Designing an antibody Fv against ribosomal protein L7Ae/L30e/S12e/Gadd45

The target, ribosomal protein L7Ae/L30e/S12e/Gadd45 from Thermohalobacteraceae: MKRIYSMLGLGRKAGFIETGGTACELSIKKKKCNLLIIAINASQNTKDKFMSLCKRYKIKYILFGDKELLGKSTGKESISIIAITDKQFTESLIKKLST

The starting Fv: VH: DVQLQESGPSLVKPSQTLSLTCSVTGDSVDDNFWSWIRKFPGNRLEYMGYVRFNGSTYYNPSLKSRISITRDTSKNQYYLDLNSVTTEDTATYYCANGELVYWGQGTLVTVSA VL: DIVLTQSPATLSVTPGNSVSLSCRASQSIHVFLHWYQQKSHESPRLLIKFADERESGIPSRFSGSGSGTDFTLSINSVETEDFGMYFCQQIYNLPLTFGGGTKLEIK

Here is the predicted structure of the unmutated complex.
Amino acid sequence: MKRIYSMLGLGRKAGFIETGGTACELSIKKKKCNLLIIAINASQNTKDKFMSLCKRYKIKYILFGDKELLGKSTGKESISIIAITDKQFTESLIKKLST
Amino acid sequence: DVQLQESGPSLVKPSQTLSLTCSVTGDSVDDNFWSWIRKFPGNRLEYMGYVRFNGSTYYNPSLKSRISITRDTSKNQYYLDLNSVTTEDTATYYCANGELVYWGQGTLVTVSA
Amino acid sequence: DIVLTQSPATLSVTPGNSVSLSCRASQSIHVFLHWYQQKSHESPRLLIKFADERESGIPSRFSGSGSGTDFTLSINSVETEDFGMYFCQQIYNLPLTFGGGTKLEIK
């Protein structure tokens, strides 16, 4: 679990992630998003919007983490959603989540 | 490996405060969020709440007026305080990481006069 | 709160036979359901996450399925070490909630 948050920080520095509603929505619609991470304590409106978008565009999504921890990991105060846009990085994250 | 261990008294009198400690090894209390869960006689599990790296909390609304979860980063520990207990608070108490993958062994707390 | 209803409450089985355990959610939780095993005097052990993803180190005789409101844990060819309690848990909304459990016991 600690390693996932550290990986997200490295992914941000490498340019492999998008944060924020507008950027994440665009990455989903343009099929650049390989995985969407939604915080467990994200608002119901955020969950509804992004789960519907991911279903429509056939993007994998998971509920993981807390908004403040996701924010800390990526250099922000609080982040409800993270789009992972690099395929190989996505595979590494999914593998780590399964261990 | 992350390991969690509960400690504290096994018997608490009604109206008193139930206080437990979770000792964490293999991870830092500052780098995650940390949960308390309890299991009542009859196998009902209840999620109680969590404390974040920065000390802020989430509490189950069913316990909000009675529960406090705090941490001590220098000891790598976090704590449960449950105020004004009754016999209905008799349960096995578990600490766990935020995603509920790593659990302590559990400690039975009996509330009895 | 999201209520998880597990059935049956007790399931008696002869080792070698296969069983299915049911968990039903009071509203759609998509695939955001985990399964735990808890043996006597032990802490809960995560078996399946996100409805069908087996945790590392869990034997392949355990499998999960379902989405929305109806979920199943299947155990093919039950072994003697499998007896104990099984709980489902939703991770869709706070507070996190658990089912009432199914006790798997020897017939």

Binder residues carry H: for the heavy chain or L: for the light, and target residues have no prefix. Numbering runs sequentially along each chain rather than by an antibody scheme. Every structure and binding effect described here is computed, not measured.

The site spans helices, a strand and loops. The heavy chain covers acidic Asp66 and Glu68, along with Leu69 and Lys72. The light chain meets Ile40, the helix from Gln44 to Met51, and the hydrophobic strand around Leu63. Each round modifies the reference, the best design so far.

Q: In round 1, what comes of changing H:arginine 52 to threonine in CDR-H2?

A: The variant ranks far lower than the starting design. The arginine lies against Asp66 and Glu68 and forms a salt bridge with Asp66. Threonine is short and neutral, so losing that charge pairing may be costly in this setting, but the variant has no reliable placement on the target to confirm it.

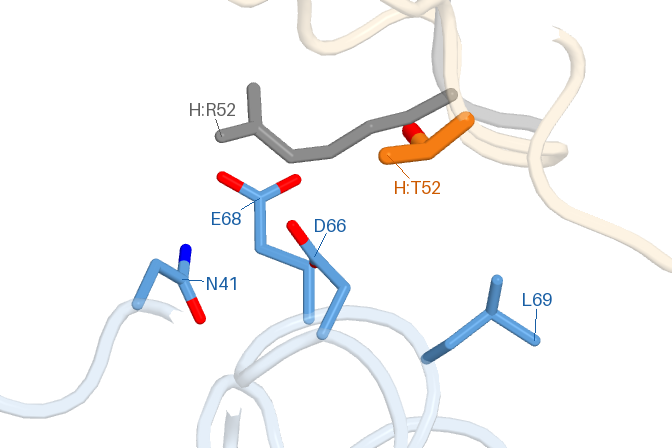
H:arginine 52 to threonine, overlaid on the earlier pose near Asp66 and Glu68, with the old side chain gray, the new one orange and target residues blue. The close-ups each come from a single predicted structure, whose polar contacts are dashed; only those that persist from model to model count as bonds in the text.

Q: Round 2 combines H:arginine 52 to lysine, H:phenylalanine 53 to isoleucine, L:isoleucine 91 to tryptophan and L:leucine 96 to tyrosine. How does it fare?

A: By the model, it is much less likely to bind. In the reference, H:Phe53 rests on Glu68, Leu69 and Lys72, while L:Ile91 meets Ile40 and L:Leu96 grazes it. Lysine preserves the charge that pairs with Asp66, but the set removes an aromatic ring and adds bulk near Ile40. The new pose is uncertain, and no single substitution can be blamed.

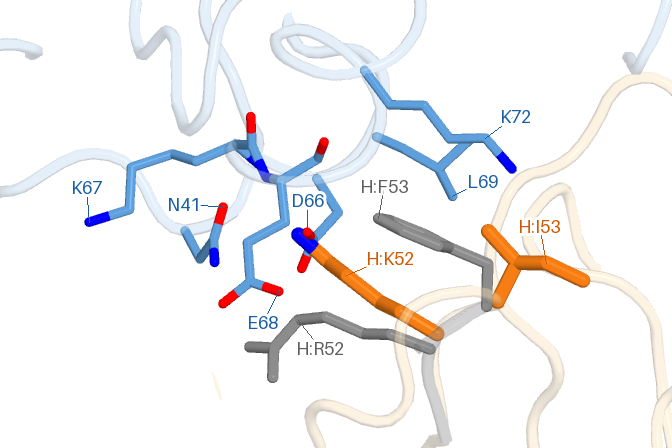
H:arginine 52 to lysine and H:phenylalanine 53 to isoleucine, overlaid on the earlier pose near Asp66, Glu68 and Lys72.

Q: What about round 3, with H:aspartate 31 to serine, H:phenylalanine 53 to methionine, H:serine 56 to arginine and L:leucine 94 to valine?

A: Predicted binding is far weaker. H:Asp31 only skims the target, but the other changes affect the ring over Leu69, a hydrogen bond from H:Ser56 to Glu68, and the packing of L:Leu94 against Ile40 and Asn41. Any of these could matter, and no dependable structure shows what replaces them.

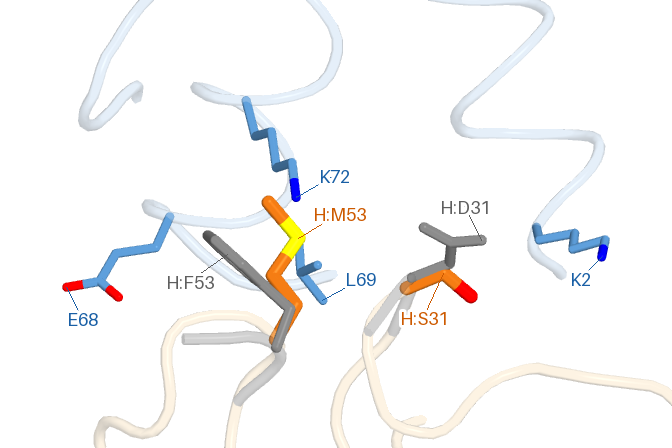
H:phenylalanine 53 to methionine and H:aspartate 31 to serine, with Lys2, Glu68, Leu69 and Lys72.

Q: Round 4 changes only L:isoleucine 91 to valine, in CDR-L3. What follows?

A: The design ranks far lower. Isoleucine sits against Ile40, and valine is similarly branched but one carbon smaller. It may fall short of that hydrophobic partner, though the model settles on no clear pose.

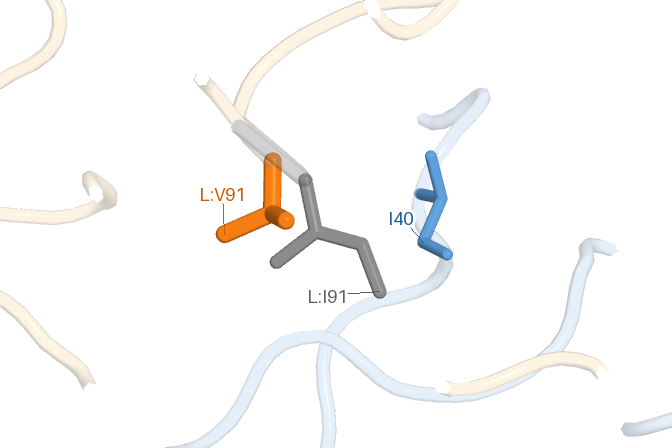
L:isoleucine 91 to valine beside Ile40.

Q: And L:leucine 94 to isoleucine, in the same loop, in round 5?

A: This variant is predicted to bind much more weakly. Leucine fits against Ile40 and Asn41, while the isoleucine's contacts cannot be established. The two have the same size but branch differently, which suggests that shape matters here.

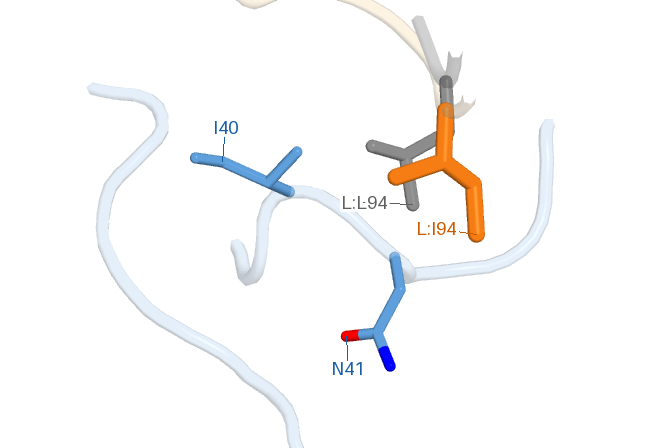
L:leucine 94 to isoleucine beside Ile40 and Asn41.

Q: Round 6 pairs H:asparagine 32 to aspartate in CDR-H1 with L:phenylalanine 32 to valine in CDR-L1. What is the result?

A: The pair ranks far higher and becomes the reference. H:Asp32 brushes Met1, Tyr5 and Leu69, as the asparagine does. L:Val32 keeps the phenylalanine's contacts with Met51 and Leu63 but gives up Tyr61 and Ile62.

Elsewhere, L:Phe50 gains Leu63 as L:Tyr92 leaves it, and H:Phe33 reaches Ile40. L:His30 moves its hydrogen bond from Lys55 to Asp48, and L:Asn93 loses its bond to Lys47. The smaller valine may let neighbouring loops settle differently, but neither substitution is tested alone.

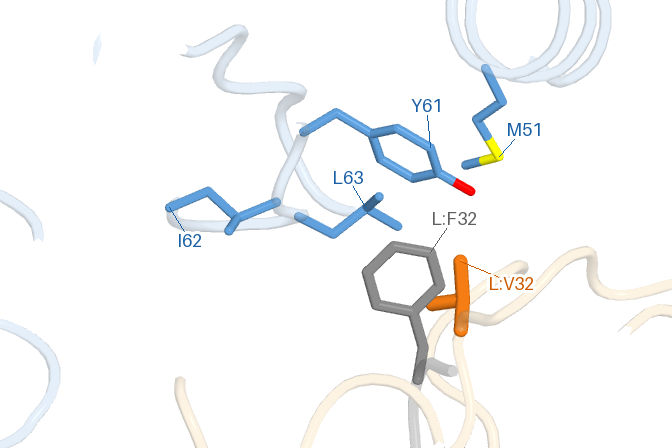
L:phenylalanine 32 to valine, with Met51, Tyr61, Ile62 and Leu63.

Q: What does L:glutamate 55 to methionine, in CDR-L2, do in round 7?

A: It is predicted to bind more tightly and is carried forward. The glutamate has no lasting contact with the target, whereas methionine lies against Ser98, and neighbouring L:Ser56 gains a backbone-to-backbone hydrogen bond with that residue. A flexible, uncharged side chain plausibly helps this loop approach the target's C-terminal end.

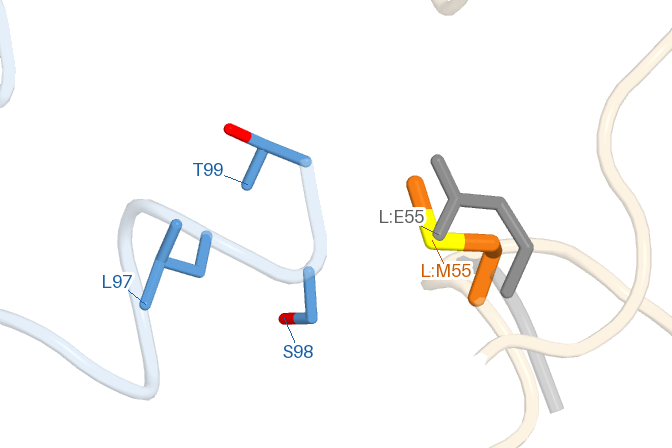
L:glutamate 55 to methionine near Leu97, Ser98 and Thr99.

Q: Round 8 takes L:phenylalanine 50 to tyrosine, also in CDR-L2. How does it compare?

A: It ranks lower, so the reference stays. Phenylalanine presses against Ile62 and Leu63. Tyrosine keeps Ile62 but trades the Leu63 packing for a hydrogen bond to that residue's backbone, while H:Glu99 gains contact with Met1. The new bond may not repay the lost packing and the cost of stripping water from a hydroxyl.

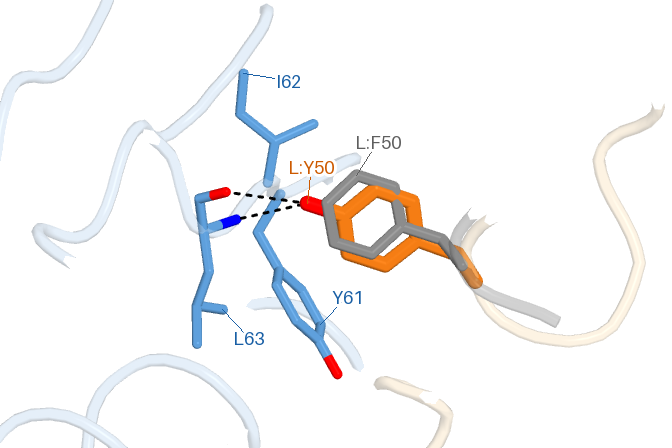
L:phenylalanine 50 to tyrosine, with Tyr61, Ile62 and Leu63.

Q: In round 9, what comes of H:aspartate 31 to threonine with L:tyrosine 92 to valine?

A: Binding becomes much less likely, by the model. In the current reference, H:Asp31 forms a salt bridge with Arg3; threonine instead leans on Lys2. L:Val92 retains the backbone hydrogen bond to Lys47 but loses the tyrosine's bond to Asp48 and its contact with Met51. H:Tyr50 also loses its bond to Asp66. Gains elsewhere, including a salt bridge from H:Arg52 to Glu68, apparently do not compensate.

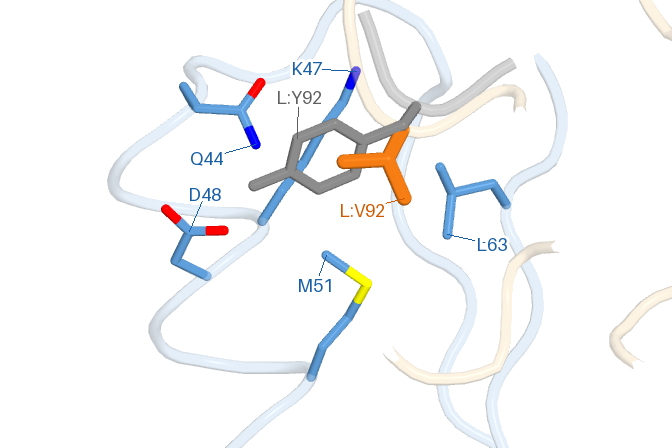
L:tyrosine 92 to valine near Lys47, Asp48 and Met51.

Q: Round 10 brings H:aspartate 27 to serine, H:serine 56 to isoleucine, H:tyrosine 102 to phenylalanine and L:glutamate 53 to aspartate. Where does it rank?

A: Far below the reference. H:Ser27 loses the aspartate's salt bridge to Arg3, and H:Ile56 loses a faint contact with Glu68. H:Phe102 meets Met1 rather than grazing Thr99, and L:Asp53 preserves the salt bridge with Lys60. H:Arg52 again pairs with Glu68, while H:Tyr50 leaves Asp66. The lost polar contacts are plausible causes, but their effects cannot be separated.

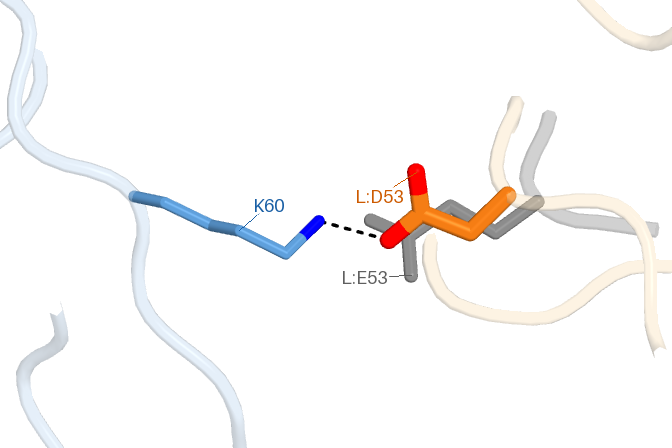
L:glutamate 53 to aspartate beside Lys60.

Q: What happens in round 11, with H:aspartate 31 to asparagine, H:glutamate 99 to aspartate, H:tyrosine 102 to arginine and L:tyrosine 92 to glutamate?

A: The model predicts far weaker binding. H:Asn31 touches Arg3 and makes a backbone hydrogen bond with it, but the salt bridge is gone. The shorter H:Asp99 keeps Phe64 and loses the bond to the Gly65 backbone, and H:Arg102 finds no stable partner. L:Glu92 retains Lys47 and Met51 but no longer bonds to Asp48, whose negative charge may repel it.

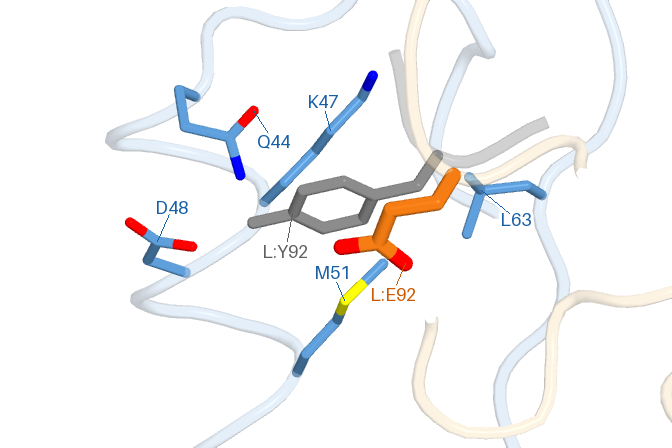
L:tyrosine 92 to glutamate near Lys47, Asp48 and Met51.

Q: Round 12 joins H:valine 29 to isoleucine, H:arginine 52 to threonine, H:asparagine 54 to serine and L:asparagine 93 to threonine. How does it fare?

A: It ranks higher, and all four substitutions enter the reference. H:Thr52 gives up the Asp66 salt bridge, hydrogen-bonds to Glu68 and rests on Leu69. H:Ser54 keeps the asparagine's bond to Glu68, and L:Thr93 turns a glancing contact with Gln44 into a hydrogen bond. H:Ile29, like the valine, has no consistent target contact. H:Tyr50 gains a bond to Asn41.

The same threonine ranks far lower alone in round 1, so its effect appears to depend on the surrounding sequence. Which of the other changes accommodates it is unresolved.

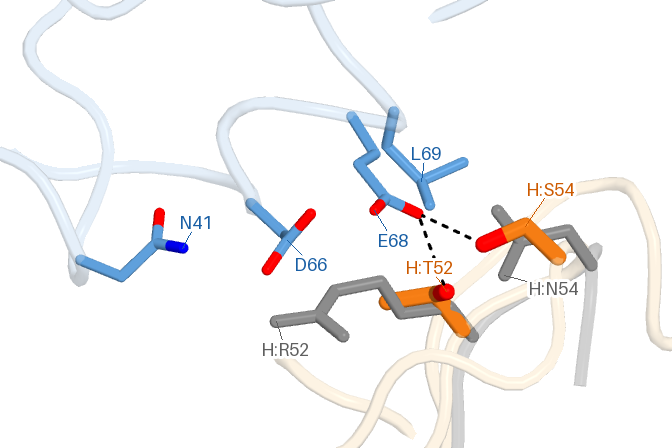
H:arginine 52 to threonine and H:asparagine 54 to serine, with Asn41, Asp66, Glu68 and Leu69.

Q: What about round 13, with H:tyrosine 50 to arginine, H:serine 54 to valine, H:serine 56 to glycine and L:leucine 94 to valine?

A: The variant is far less likely to bind, according to the model. It removes the hydroxyls through which H:Tyr50 bonds to Asn41 and Asp66 and the serines bond to Glu68. It also shortens the side chain against Ile40. These losses could explain the result, but the pose is too uncertain to read.

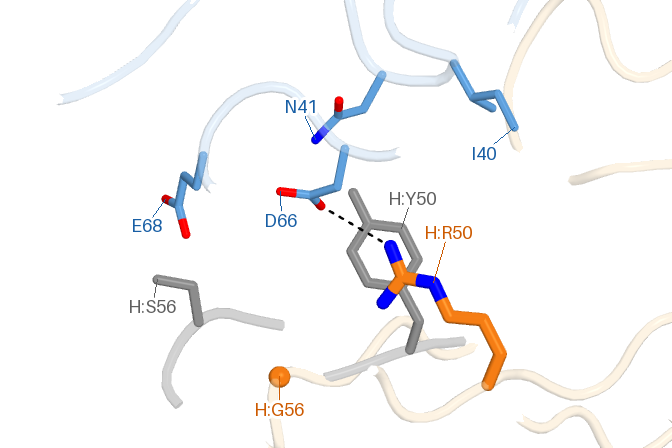
H:tyrosine 50 to arginine and H:serine 56 to glycine near Asn41, Asp66 and Glu68.

Q: Round 14 tries H:serine 56 to threonine, H:glutamate 99 to leucine, L:histidine 30 to isoleucine and L:isoleucine 91 to aspartate. What follows?

A: It ranks much lower. In the reference, H:Ser56 bonds to Glu68, H:Glu99 bonds to the Gly65 backbone, L:His30 lies on Met51 and L:Ile91 skims Leu63. Leucine's side chain cannot hydrogen-bond, and aspartate brings a charge toward a hydrophobic patch. Without a trustworthy pose, both explanations remain conjecture.

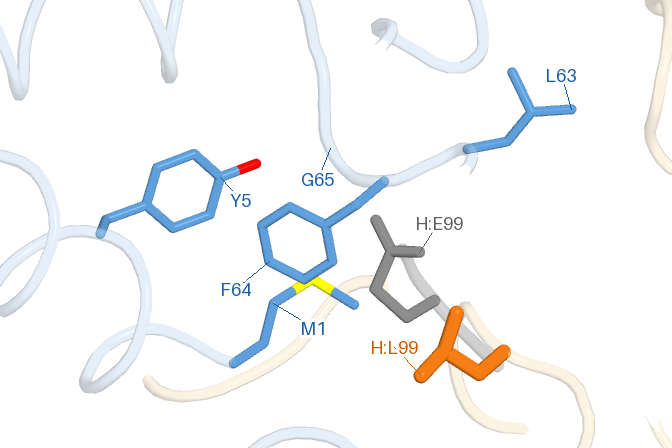
H:glutamate 99 to leucine, with Met1, Tyr5, Phe64 and Gly65.

Q: What does H:aspartate 31 to asparagine, in CDR-H1, do alone in round 15?

A: Predicted binding is about the same, and the reference is kept. Here the aspartate rests against Lys2, while asparagine only brushes Tyr5 and Leu69. H:Glu99 gains a hydrogen bond to Tyr5, and H:Thr52 loses its packing against Leu69. The charge of H:Asp31 seems dispensable in this setting.

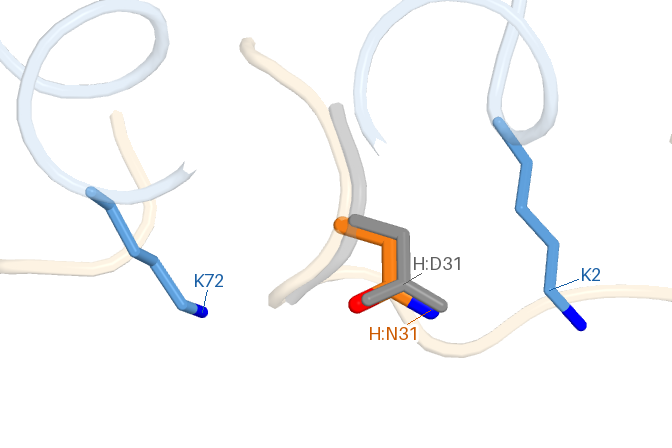
H:aspartate 31 to asparagine, with Lys2 and Lys72.

Q: Round 16 changes H:threonine 52 to aspartate in CDR-H2. What is the result?

A: The design is predicted to bind far more weakly. Aspartate lies against Asp66 and Glu68, without the threonine's hydrogen bond to Glu68 or its Leu69 contact. H:Tyr50 loses Asp66, and H:Ser54 loses its bond to Glu68. Repulsion from nearby Asp66 probably unsettles the loop.

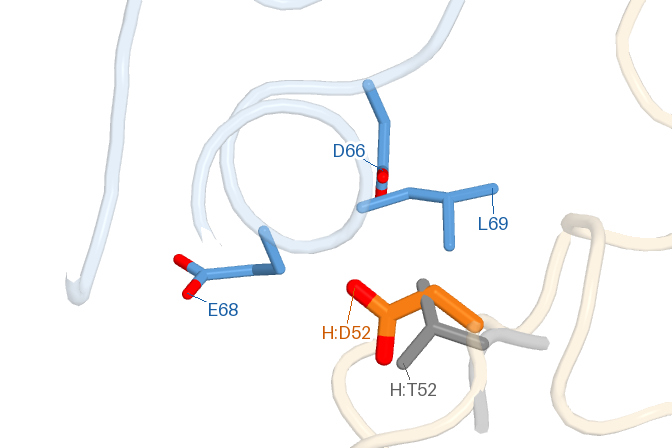
H:threonine 52 to aspartate near Asp66, Glu68 and Leu69.

The best design is the one from round 12, which ranks far higher than the start and has a confidently predicted interface. It carries H:Ile29, H:Asp32, H:Thr52, H:Ser54, L:Val32, L:Met55 and L:Thr93.

Its sequence: VH: DVQLQESGPSLVKPSQTLSLTCSVTGDSIDDDFWSWIRKFPGNRLEYMGYVTFSGSTYYNPSLKSRISITRDTSKNQYYLDLNSVTTEDTATYYCANGELVYWGQGTLVTVSA VL: DIVLTQSPATLSVTPGNSVSLSCRASQSIHVVLHWYQQKSHESPRLLIKFADERMSGIPSRFSGSGSGTDFTLSINSVETEDFGMYFCQQIYTLPLTFGGGTKLEIK

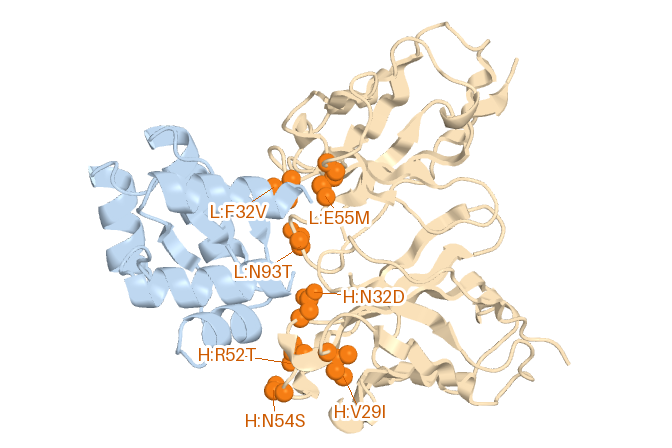
The whole final complex, with the target pale blue, the binder pale orange and side chains that differ from the start as orange spheres.

Q: What does this target want from a binder?

A: Around Asp66 and Glu68, the predictions favor hydrogen-bond donors: H:Tyr50, H:Thr52, H:Ser54 and H:Ser56, flanked by the rings of H:Phe33 and H:Phe53. The choice at H:52 depends on context, since the starting design strongly prefers arginine to threonine. H:Glu99 supplies a polar side chain long enough to reach the Gly65 backbone.

On the light chain, they favor closely fitted hydrophobic residues: L:Leu94 at Ile40, L:Ile91 nearby, L:Phe50 and L:Val32 at Leu63, and L:Met55 at Ser98. The valine is supported only together with H:Asp32. L:Tyr92 offers both a ring and hydrogen bonding to the helix around Asp48, and L:Glu53 pairs with Lys60.

The predictions argue against aspartate at H:52, an added hydroxyl at L:50, and assuming that conservative swaps at L:91 or L:94 are safe. Replacing H:Tyr50, H:Phe53, H:Glu99 or L:Tyr92 also looks risky, though that evidence comes only from combined substitutions.